# Recognition of a helical surface on an immunity protein 30 domain

A histidine stands on one helix of the target, a turn away from a tyrosine. Its ring can donate a hydrogen bond, accept one or lie against another side chain. The protein bearing it is an immunity protein 30 domain-containing protein from Pseudomonadota, and its partner in this study was a 69-residue minibinder.

Target sequence: MKQGCLEDLLRVRQLGSPDDVAVFDGVLESLGSEVLSKGDLVDLLSVFIDRTRNEEVMYGLLHLIEASDINLVVSALMQAAPTMKIVASEWLDTFIYRLLNGDHSRGALIDHLTQSEGAPGGVEIVSRLAAMKDDASEKIRERVSFVLLKLS

Starting binder: SEVARRLEELRRLRREYEEIRPPNGPLSPRGLAIVRRLRELAEALEGEDPFAPALRRHYERELRRYARR

Predicted starting complex, target first:
């Protein structure tokens, strides 16, 4: 990842002004042509905050991350999850919900959780999945139950 | 007003897009139609809404991502 990109994103992540949005968006445009490592994805996941003032622009970062290989995305999310729980718990849940929506991404999630025996990020994601069983959506409950069954 | 109508349509379509957009894999024909319309709405709002230029660039990146088949 180009030097300064993470620092710029962190500086403007509140997205409270058009100038901050322009900086954030410009970094996303620059990164869109890069091949991102797992370390880069973990760094980018650290940018999320629940109190951003512009969710639409923050979804741009989510889409940039999701463009990477699904195995890198899941691996990075598992590494970042303990920190995201503190400052970006709603975004962490959003990533999990979106991984459940696709057959391929749901399979990758199961594979990585199975292989991550005891790792703190895997434990955190399993805990959040268990809480999602009480969520309102029947489709989400079915997908969560399927994942949890495959882990047992 | 026209601006208000465009902003309302943009919010509705964005919500639907995020519901149907896959984390990876191809975008459905409905998803492609939505992101094209979102780009058009953002472009039409430039000069009226200070966040519209960033939204237009975002949806242009989405279209570039899904242009390959």
């Amino acid at each position: 990842m180009k030097q300064g990109c993470l620092e710029d994103l962190l500086r403007v992540r509140q997205l409270g002004s058009p100038d901050d949005v322009a900086v954030f968006d410009g970094v996303l445009e620059s990164l869109g042509s890069e091949v991102l490592s797992k370390g880069d994805l973990v760094d980018l996941l650290s940018v999320f905050i629940d109190r951003t003032r512009n969710e639409e622009v923050m979804y741009g970062l989510l889409h940039l991350i999701e463009a990477s290989d699904i195995n890198l995305v899941v691996s990075a999310l598992m590494q970042a999850a303990p920190t995201m729980k503190i400052v970006a718990s709603e975004w962490l849940d959003t990533f999990i919900y979106r991984l459940l929506n696709g057959d391929h991404s749901r399979g990758a999630l199961i594979d990585h959780l199975t292989q991550s025996e005891g790792a703190p990020g895997g434990v955190e994601i399993v805990s959040r999945l268990a809480a999602m069983k009480d969520d309102a959506s029947e489709k989400i409950r079915e997908r969560v139950s399927f994942v949890l069954l495959k882990l047992s | 007003s026209e601006v208000a109508r465009r902003l309302e349509e943009l919010r509705r379509l964005r919500r639907e897009y995020e519901e149907i957009r896959p984390p990876n894999g191809p975008l459905s024909p409905r998803g492609l139609a939505i992101v094209r319309r979102l780009r058009e709405l953002a472009e039409a709002l430039e000069g009226e809404d200070p966040f519209a230029p960033a939204l237009r660039r975002h949806y242009e990146r989405e279209l570039r991502r899904y242009a390959r088949r």

All structures and all shifts in binding were computed, and none was checked by experiment. Each mutant was made from the best design so far, called the reference, and compared with it. The first reference was the starting binder, which the model could not place reliably on the target.

## The binder's helices

The change E62K was tried in the binder's third helix, and modelled binding dropped. It reversed a charge, but neither form had a dependable position on the target, so no contact could account for the loss. Glu62 stayed.

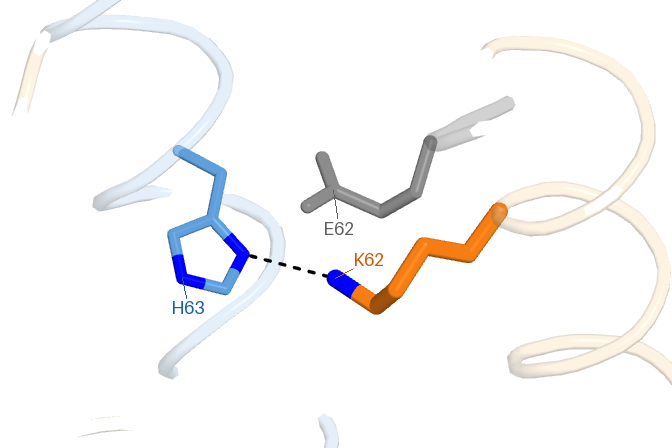
E62K near the target's His63, with the old side chain in gray, the new one in orange and target residues in blue. Each close-up shows one of several predicted models, with close polar atoms joined by dashes; the discussion ignores those that don't recur across predictions.

E19P, in the first helix, left predicted binding about as it was. Proline lacks glutamate's charge and tends to disrupt helices, but the complex was uncertain both before and after. The change was not kept.

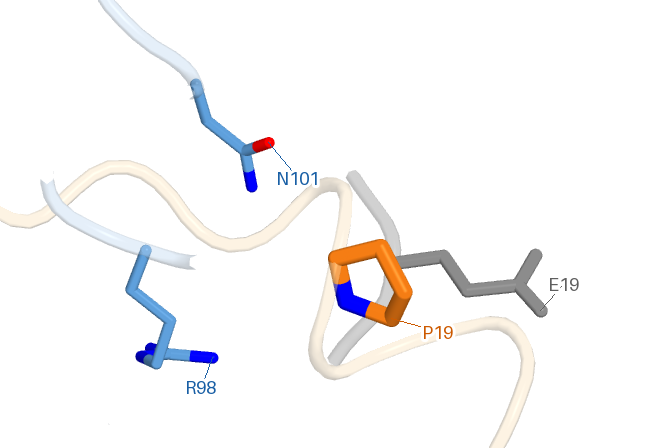
E19P with the target's Arg98 and Asn101.

It would seem that F51Y, in the third helix, left predicted affinity far higher. The binder now had a well-defined position, with Tyr51 resting against the target's Ser17, Pro18 and Val21. A ring with a polar tip plausibly suited this mixture of loop and hydrophobic side chains, although no hydrogen bond from the hydroxyl appeared. This mutant became the reference.

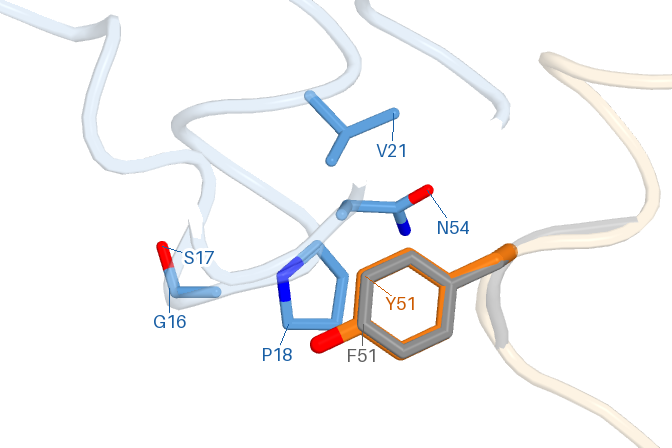
F51Y with the target's Gly16, Ser17, Pro18, Val21 and Asn54.

## The target's acidic pair, Asp25 and Glu29

The mutant carrying R57Q underperformed the reference in computed binding. Arg57, on the binder's third helix, had lain against the target's Asp25 and formed a salt bridge with it. Glutamine offered only a hydrogen bond, probably a poor substitute for charge pairing, and the arginine was retained.

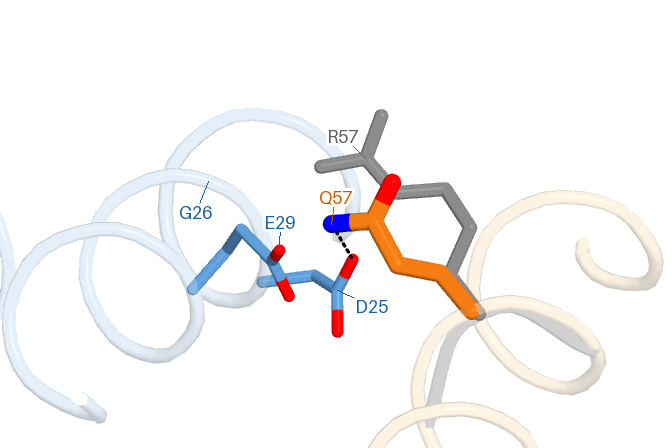
R57Q with the target's Asp25, Gly26 and Glu29.

Introducing R61Q, one turn further along, lowered predicted affinity. Arg61 had formed salt bridges with the target's Asp25 and Glu29, whereas glutamine lay against Glu29 and hydrogen-bonded to the Asp25 backbone. The binder's Arg57 also lost its salt bridge, and new bonds from Tyr51 to the target's backbone did not compensate. The acidic pair appeared to favor positive partners, and Arg61 stayed.

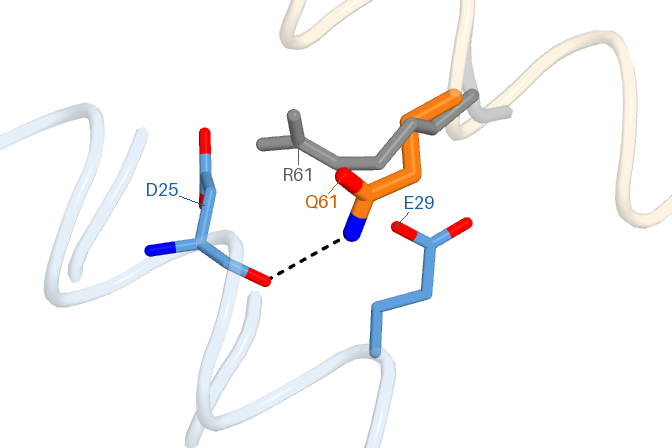
R61Q with the target's Asp25 and Glu29, the earlier binder superimposed on the mutant's pose.

## The target's Glu56 and Tyr59

When L10H was tried in the first helix, modelled binding rose. Leucine had made no lasting contact, and histidine only grazed the target's Glu56. Nearby, the binder's Arg14 traded its salt bridge with Glu56 for a hydrogen bond to that residue's backbone, and its Glu18 stopped leaning on the target's His63. These shifts did not clearly explain the gain, but His10 was carried forward.

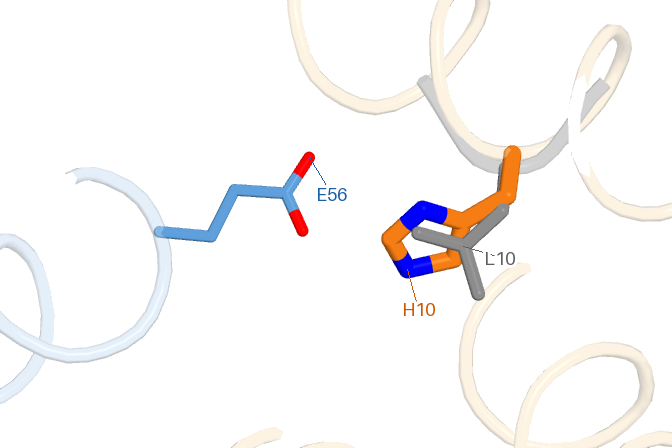
L10H with the target's Glu56.

E18D, on the same helix, greatly weakened predicted binding. Glu18 had lain against the target's Tyr59, hydrogen-bonded to His63, and held Arg98 through both a salt bridge and a backbone hydrogen bond. With aspartate, the model no longer placed the binder reliably. The charge was unchanged, which suggested that the missing methylene, and hence reach, mattered. Glu18 was kept.

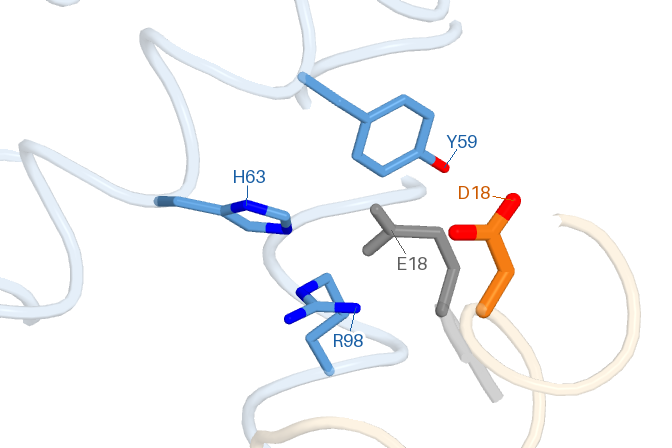
E18D with the target's Tyr59, His63 and Arg98, the mutant superimposed on the earlier design's pose.

## The surface around the target's Val21

A54M, in the third helix, appeared to leave computed affinity far lower. Ala54 had sat against the target's Asp25, and methionine left the whole arrangement uncertain. A long side chain may have had no room where the helices met, so alanine remained.

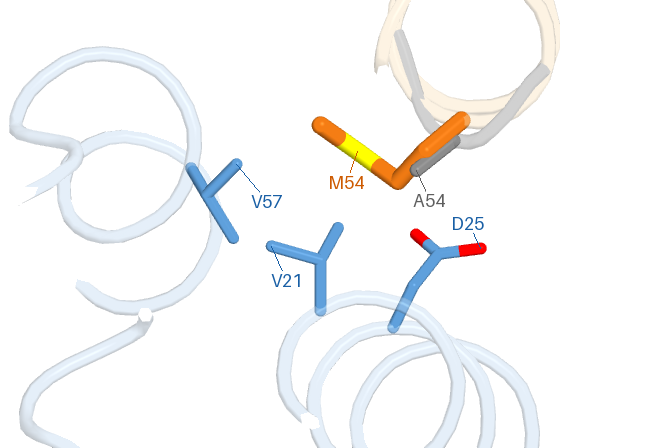
A54M with the target's Val21, Asp25 and Val57.

The binder bearing Y51W fell far short of the reference in predicted binding. Tyrosine's fit against the target's Ser17, Pro18 and Val21 gave way to a poorly defined complex. Since phenylalanine had also given no settled position, the site seemed to favor tyrosine's size and hydroxyl together. Tyr51 stayed.

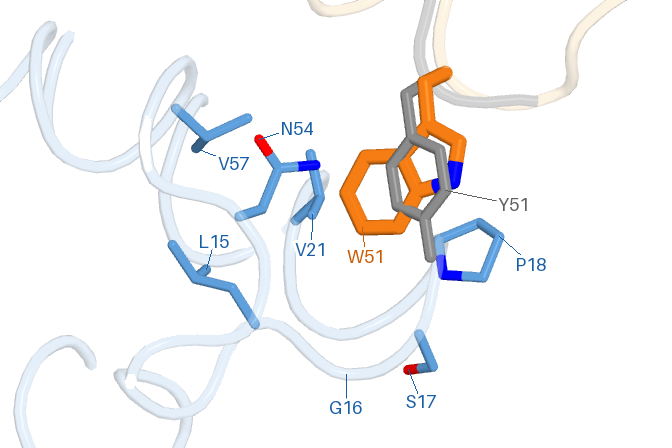
Y51W with the target's Ser17, Pro18, Val21 and neighbors, the mutant superimposed on the earlier design's pose.

## Along the target's His63 helix

Introducing N24H into the loop after the binder's first helix lowered predicted affinity. Asparagine had only brushed the target's Ile70 and His104, while histidine met Ala67 and hydrogen-bonded to the backbone of Glu66 and Ser68. However, the binder's Ala54 and Arg57 lost their close fit against the target's Asp25, as did its Glu62 against His63. The local gain may have come at the third helix's expense, and the change was dropped.

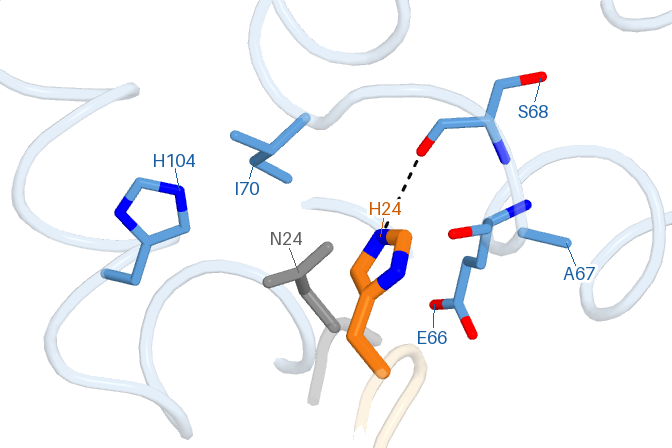
N24H with the target's Glu66, Ala67, Ser68, Ile70 and His104.

H58Q was tried in the third helix, and modelled binding rose sharply. His58 had rested on the target's Gly60 and His63, hydrogen-bonding to the latter. Glutamine kept the Gly60 contact and bonded instead to the backbone of Glu56, which the binder's Leu55 now also touched. A slim, flexible amide probably let the helices settle together better than a ring had. This mutant became the reference.

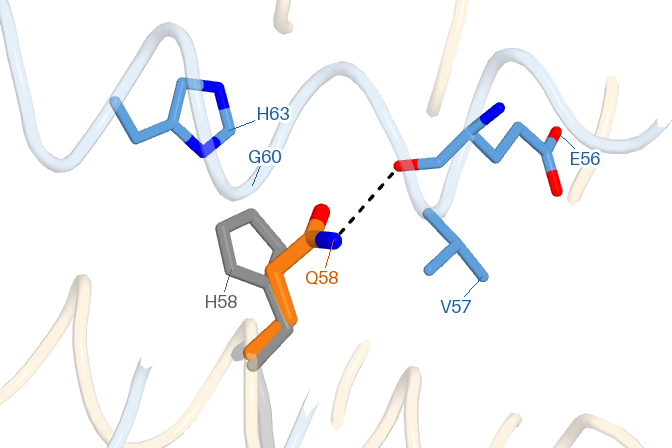
H58Q with the target's Glu56, Val57, Gly60 and His63.

R14Y, in the first helix, left predicted binding essentially unchanged. Arg14 had lain against the target's Glu56 and bonded to its backbone. Tyrosine gave up that bond but touched both Glu56 and Tyr59, and the binder's Glu18 regained its fit against the target's His63. Gains and losses may have cancelled, and the reference stood.

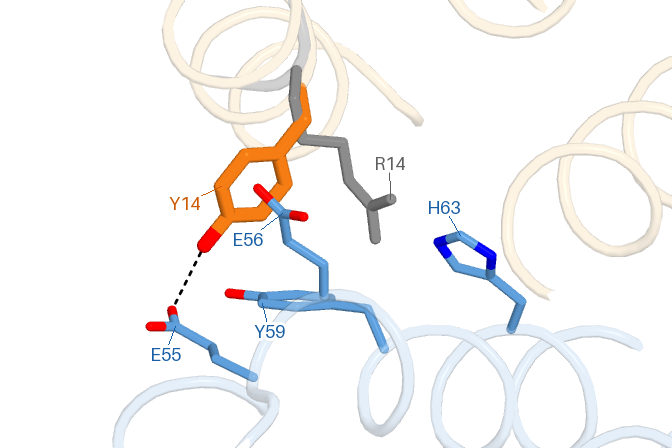
R14Y with the target's Glu55, Glu56, Tyr59 and His63.

It would seem that E18W left computed affinity much lower. Tryptophan covered the target's Tyr59 and His63 and kept the backbone bond to Arg98, but lost the His63 hydrogen bond and the Arg98 salt bridge. New backbone bonds from the binder's Arg21 and Pro22 to Arg98 did not offset this. Bulk apparently could not replace a well-placed carboxylate, and Glu18 stayed.

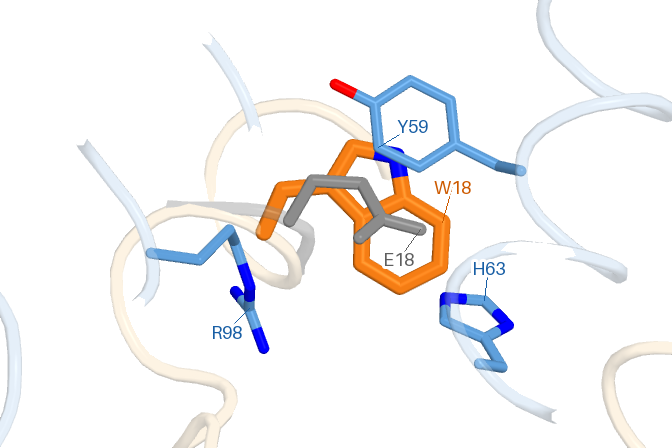
E18W with the target's Tyr59, His63 and Arg98.

The mutant with Q58Y greatly underperformed the reference in predicted binding. Glutamine had fitted against the target's Gly60 and bonded to the Glu56 backbone, whereas tyrosine left the binder without a trustworthy position. Together with the histidine result, this suggested that rings were awkward in the space over Gly60. Gln58 was retained.

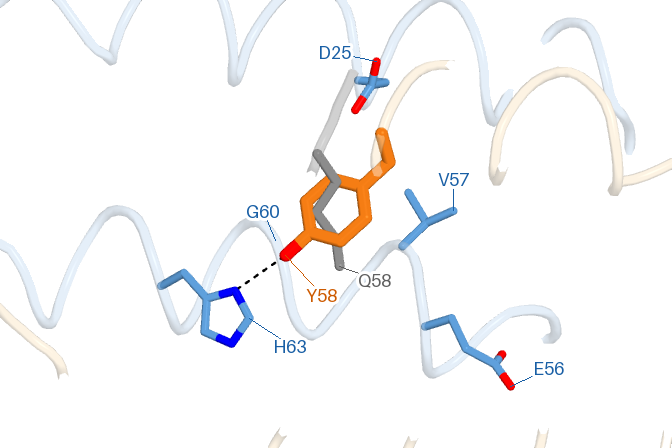
Q58Y with the target's Asp25, Glu56, Val57, Gly60 and His63.

Introducing E18S lowered modelled affinity. Of glutamate's contacts with the target's Tyr59, His63 and Arg98, serine kept only the backbone bond to Arg98. The penalty was milder than with aspartate or tryptophan, perhaps because a small neutral group was easier to accommodate than a misplaced charge or a large ring. Glutamate again stayed.

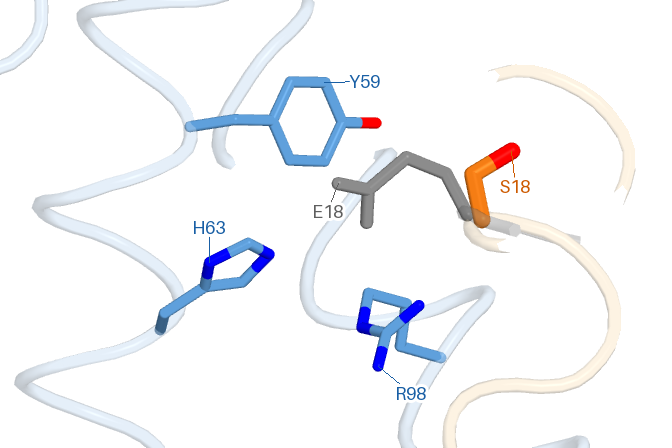
E18S with the target's Tyr59, His63 and Arg98.

When R14F was tried, predicted binding rose. Phenylalanine gave up arginine's bond to the target's Glu56 backbone and lay against Glu56 and Tyr59, while the binder's Glu18 again leaned on the target's His63. Tyrosine had made the same contacts without benefit, so contacts alone did not explain the difference. Its hydroxyl may have carried a cost, such as shedding water without finding a partner. Phe14 joined the reference.

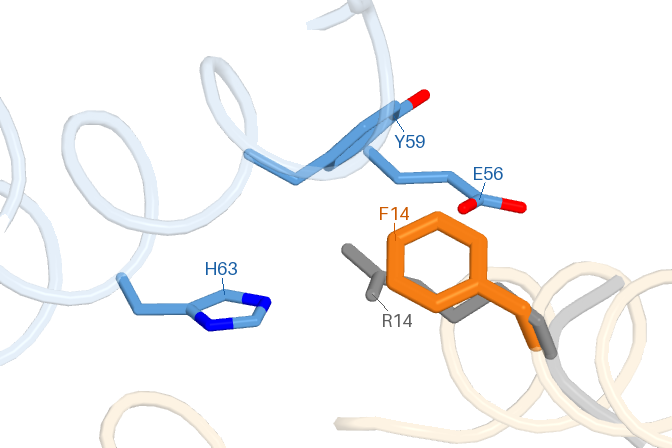
R14F with the target's Glu56, Tyr59 and His63.

## The binder's loop and its approach

R21Q, in the binder's loop, left computed binding about level. Arg21 had touched the target's His63 and paired with Glu66, but also sat near the like-charged Arg98. Glutamine merely skimmed Arg98 and Asn101, while the binder's Pro22 and Pro23 found new contacts at the target's Leu99, Asn101 and Gly102. An attraction and a repulsion were removed together and may have balanced. Arg21 remained.

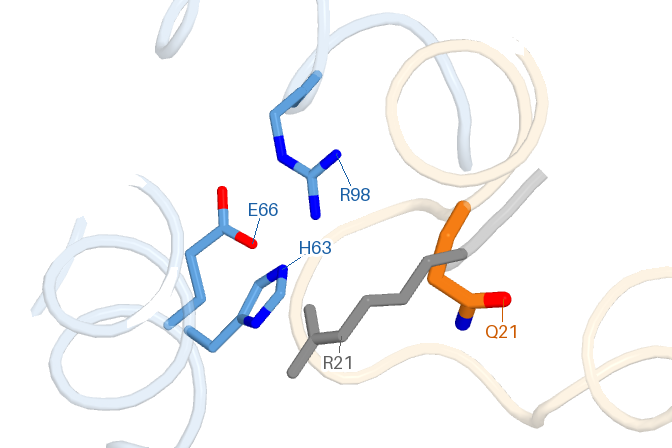
R21Q with the target's His63, Glu66 and Arg98.

P22E, next along the loop, appeared to leave predicted affinity where it was. Proline had made only glancing contact with the target's Glu66 and Arg98. Glutamate lay against Gly102 without forming a salt bridge, and the binder's Asn24 gained bonds to the backbone of the target's Glu66 and Ser68. The loop seemed able to rearrange at little cost or profit, and Pro22 stayed.

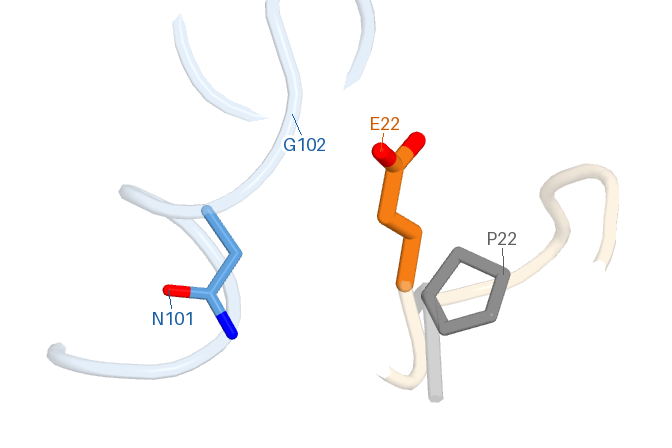
P22E with the target's Asn101 and Gly102.

The binder carrying Y17V, in the first helix, trailed the reference in modelled binding. Tyr17 had only just reached the target's His63, and valine made no lasting contact. Although the loop gained other contacts, the binder's Arg21 lost its salt bridge to Glu66, its Glu18 eased off His63, and its Arg57 eased off Asp25. Tyrosine may therefore have supported its neighbors indirectly, and it was kept.

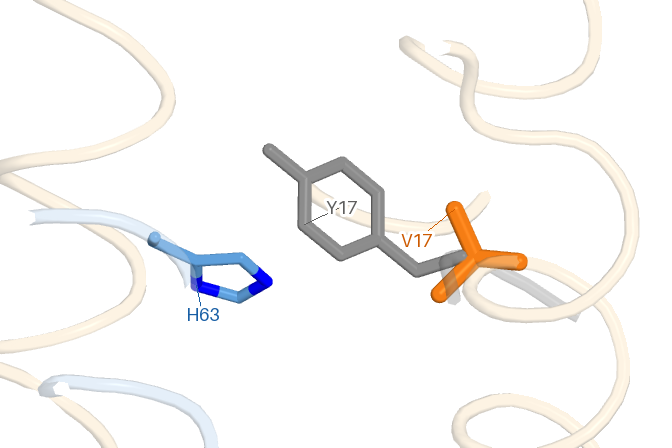
Y17V with the target's His63.

## What the target asks of a binder

The best design combined F51Y, L10H, H58Q and R14F. It was predicted to bind far better than the starting binder, through a confidently modelled interface.

Final binder: SEVARRLEEHRRLFREYEEIRPPNGPLSPRGLAIVRRLRELAEALEGEDPYAPALRRQYERELRRYARR

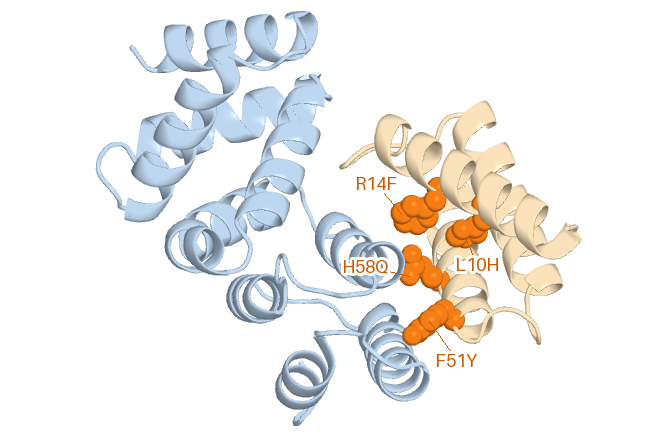
The whole final complex, with the target in pale blue, the binder in pale orange and the side chains that differ from the start as orange spheres.

On the binder's first helix, the predictions favored glutamate at position 18, long enough to engage the target's Tyr59, His63 and Arg98 together. They also favored phenylalanine at 14 against the target's Glu56 and Tyr59, and, for less evident reasons, histidine at 10 and tyrosine at 17.

On the third helix, they favored tyrosine at 51 over the target's Pro18 and Val21, a small residue at 54, and glutamine at 58 to reach the target's Glu56 backbone. Arginines at 57 and 61 suited the target's acidic Asp25 and Glu29. The binder's loop tolerated the changes tried at 21 and 22, though not histidine at 24.

The predictions argued against shortening or neutralizing Glu18, removing the charge at 57 or 61, and adding bulk at 51, 54 or 58. Extra contacts were no guarantee of improvement, particularly when they came with a loss of charge pairing or of close fit elsewhere.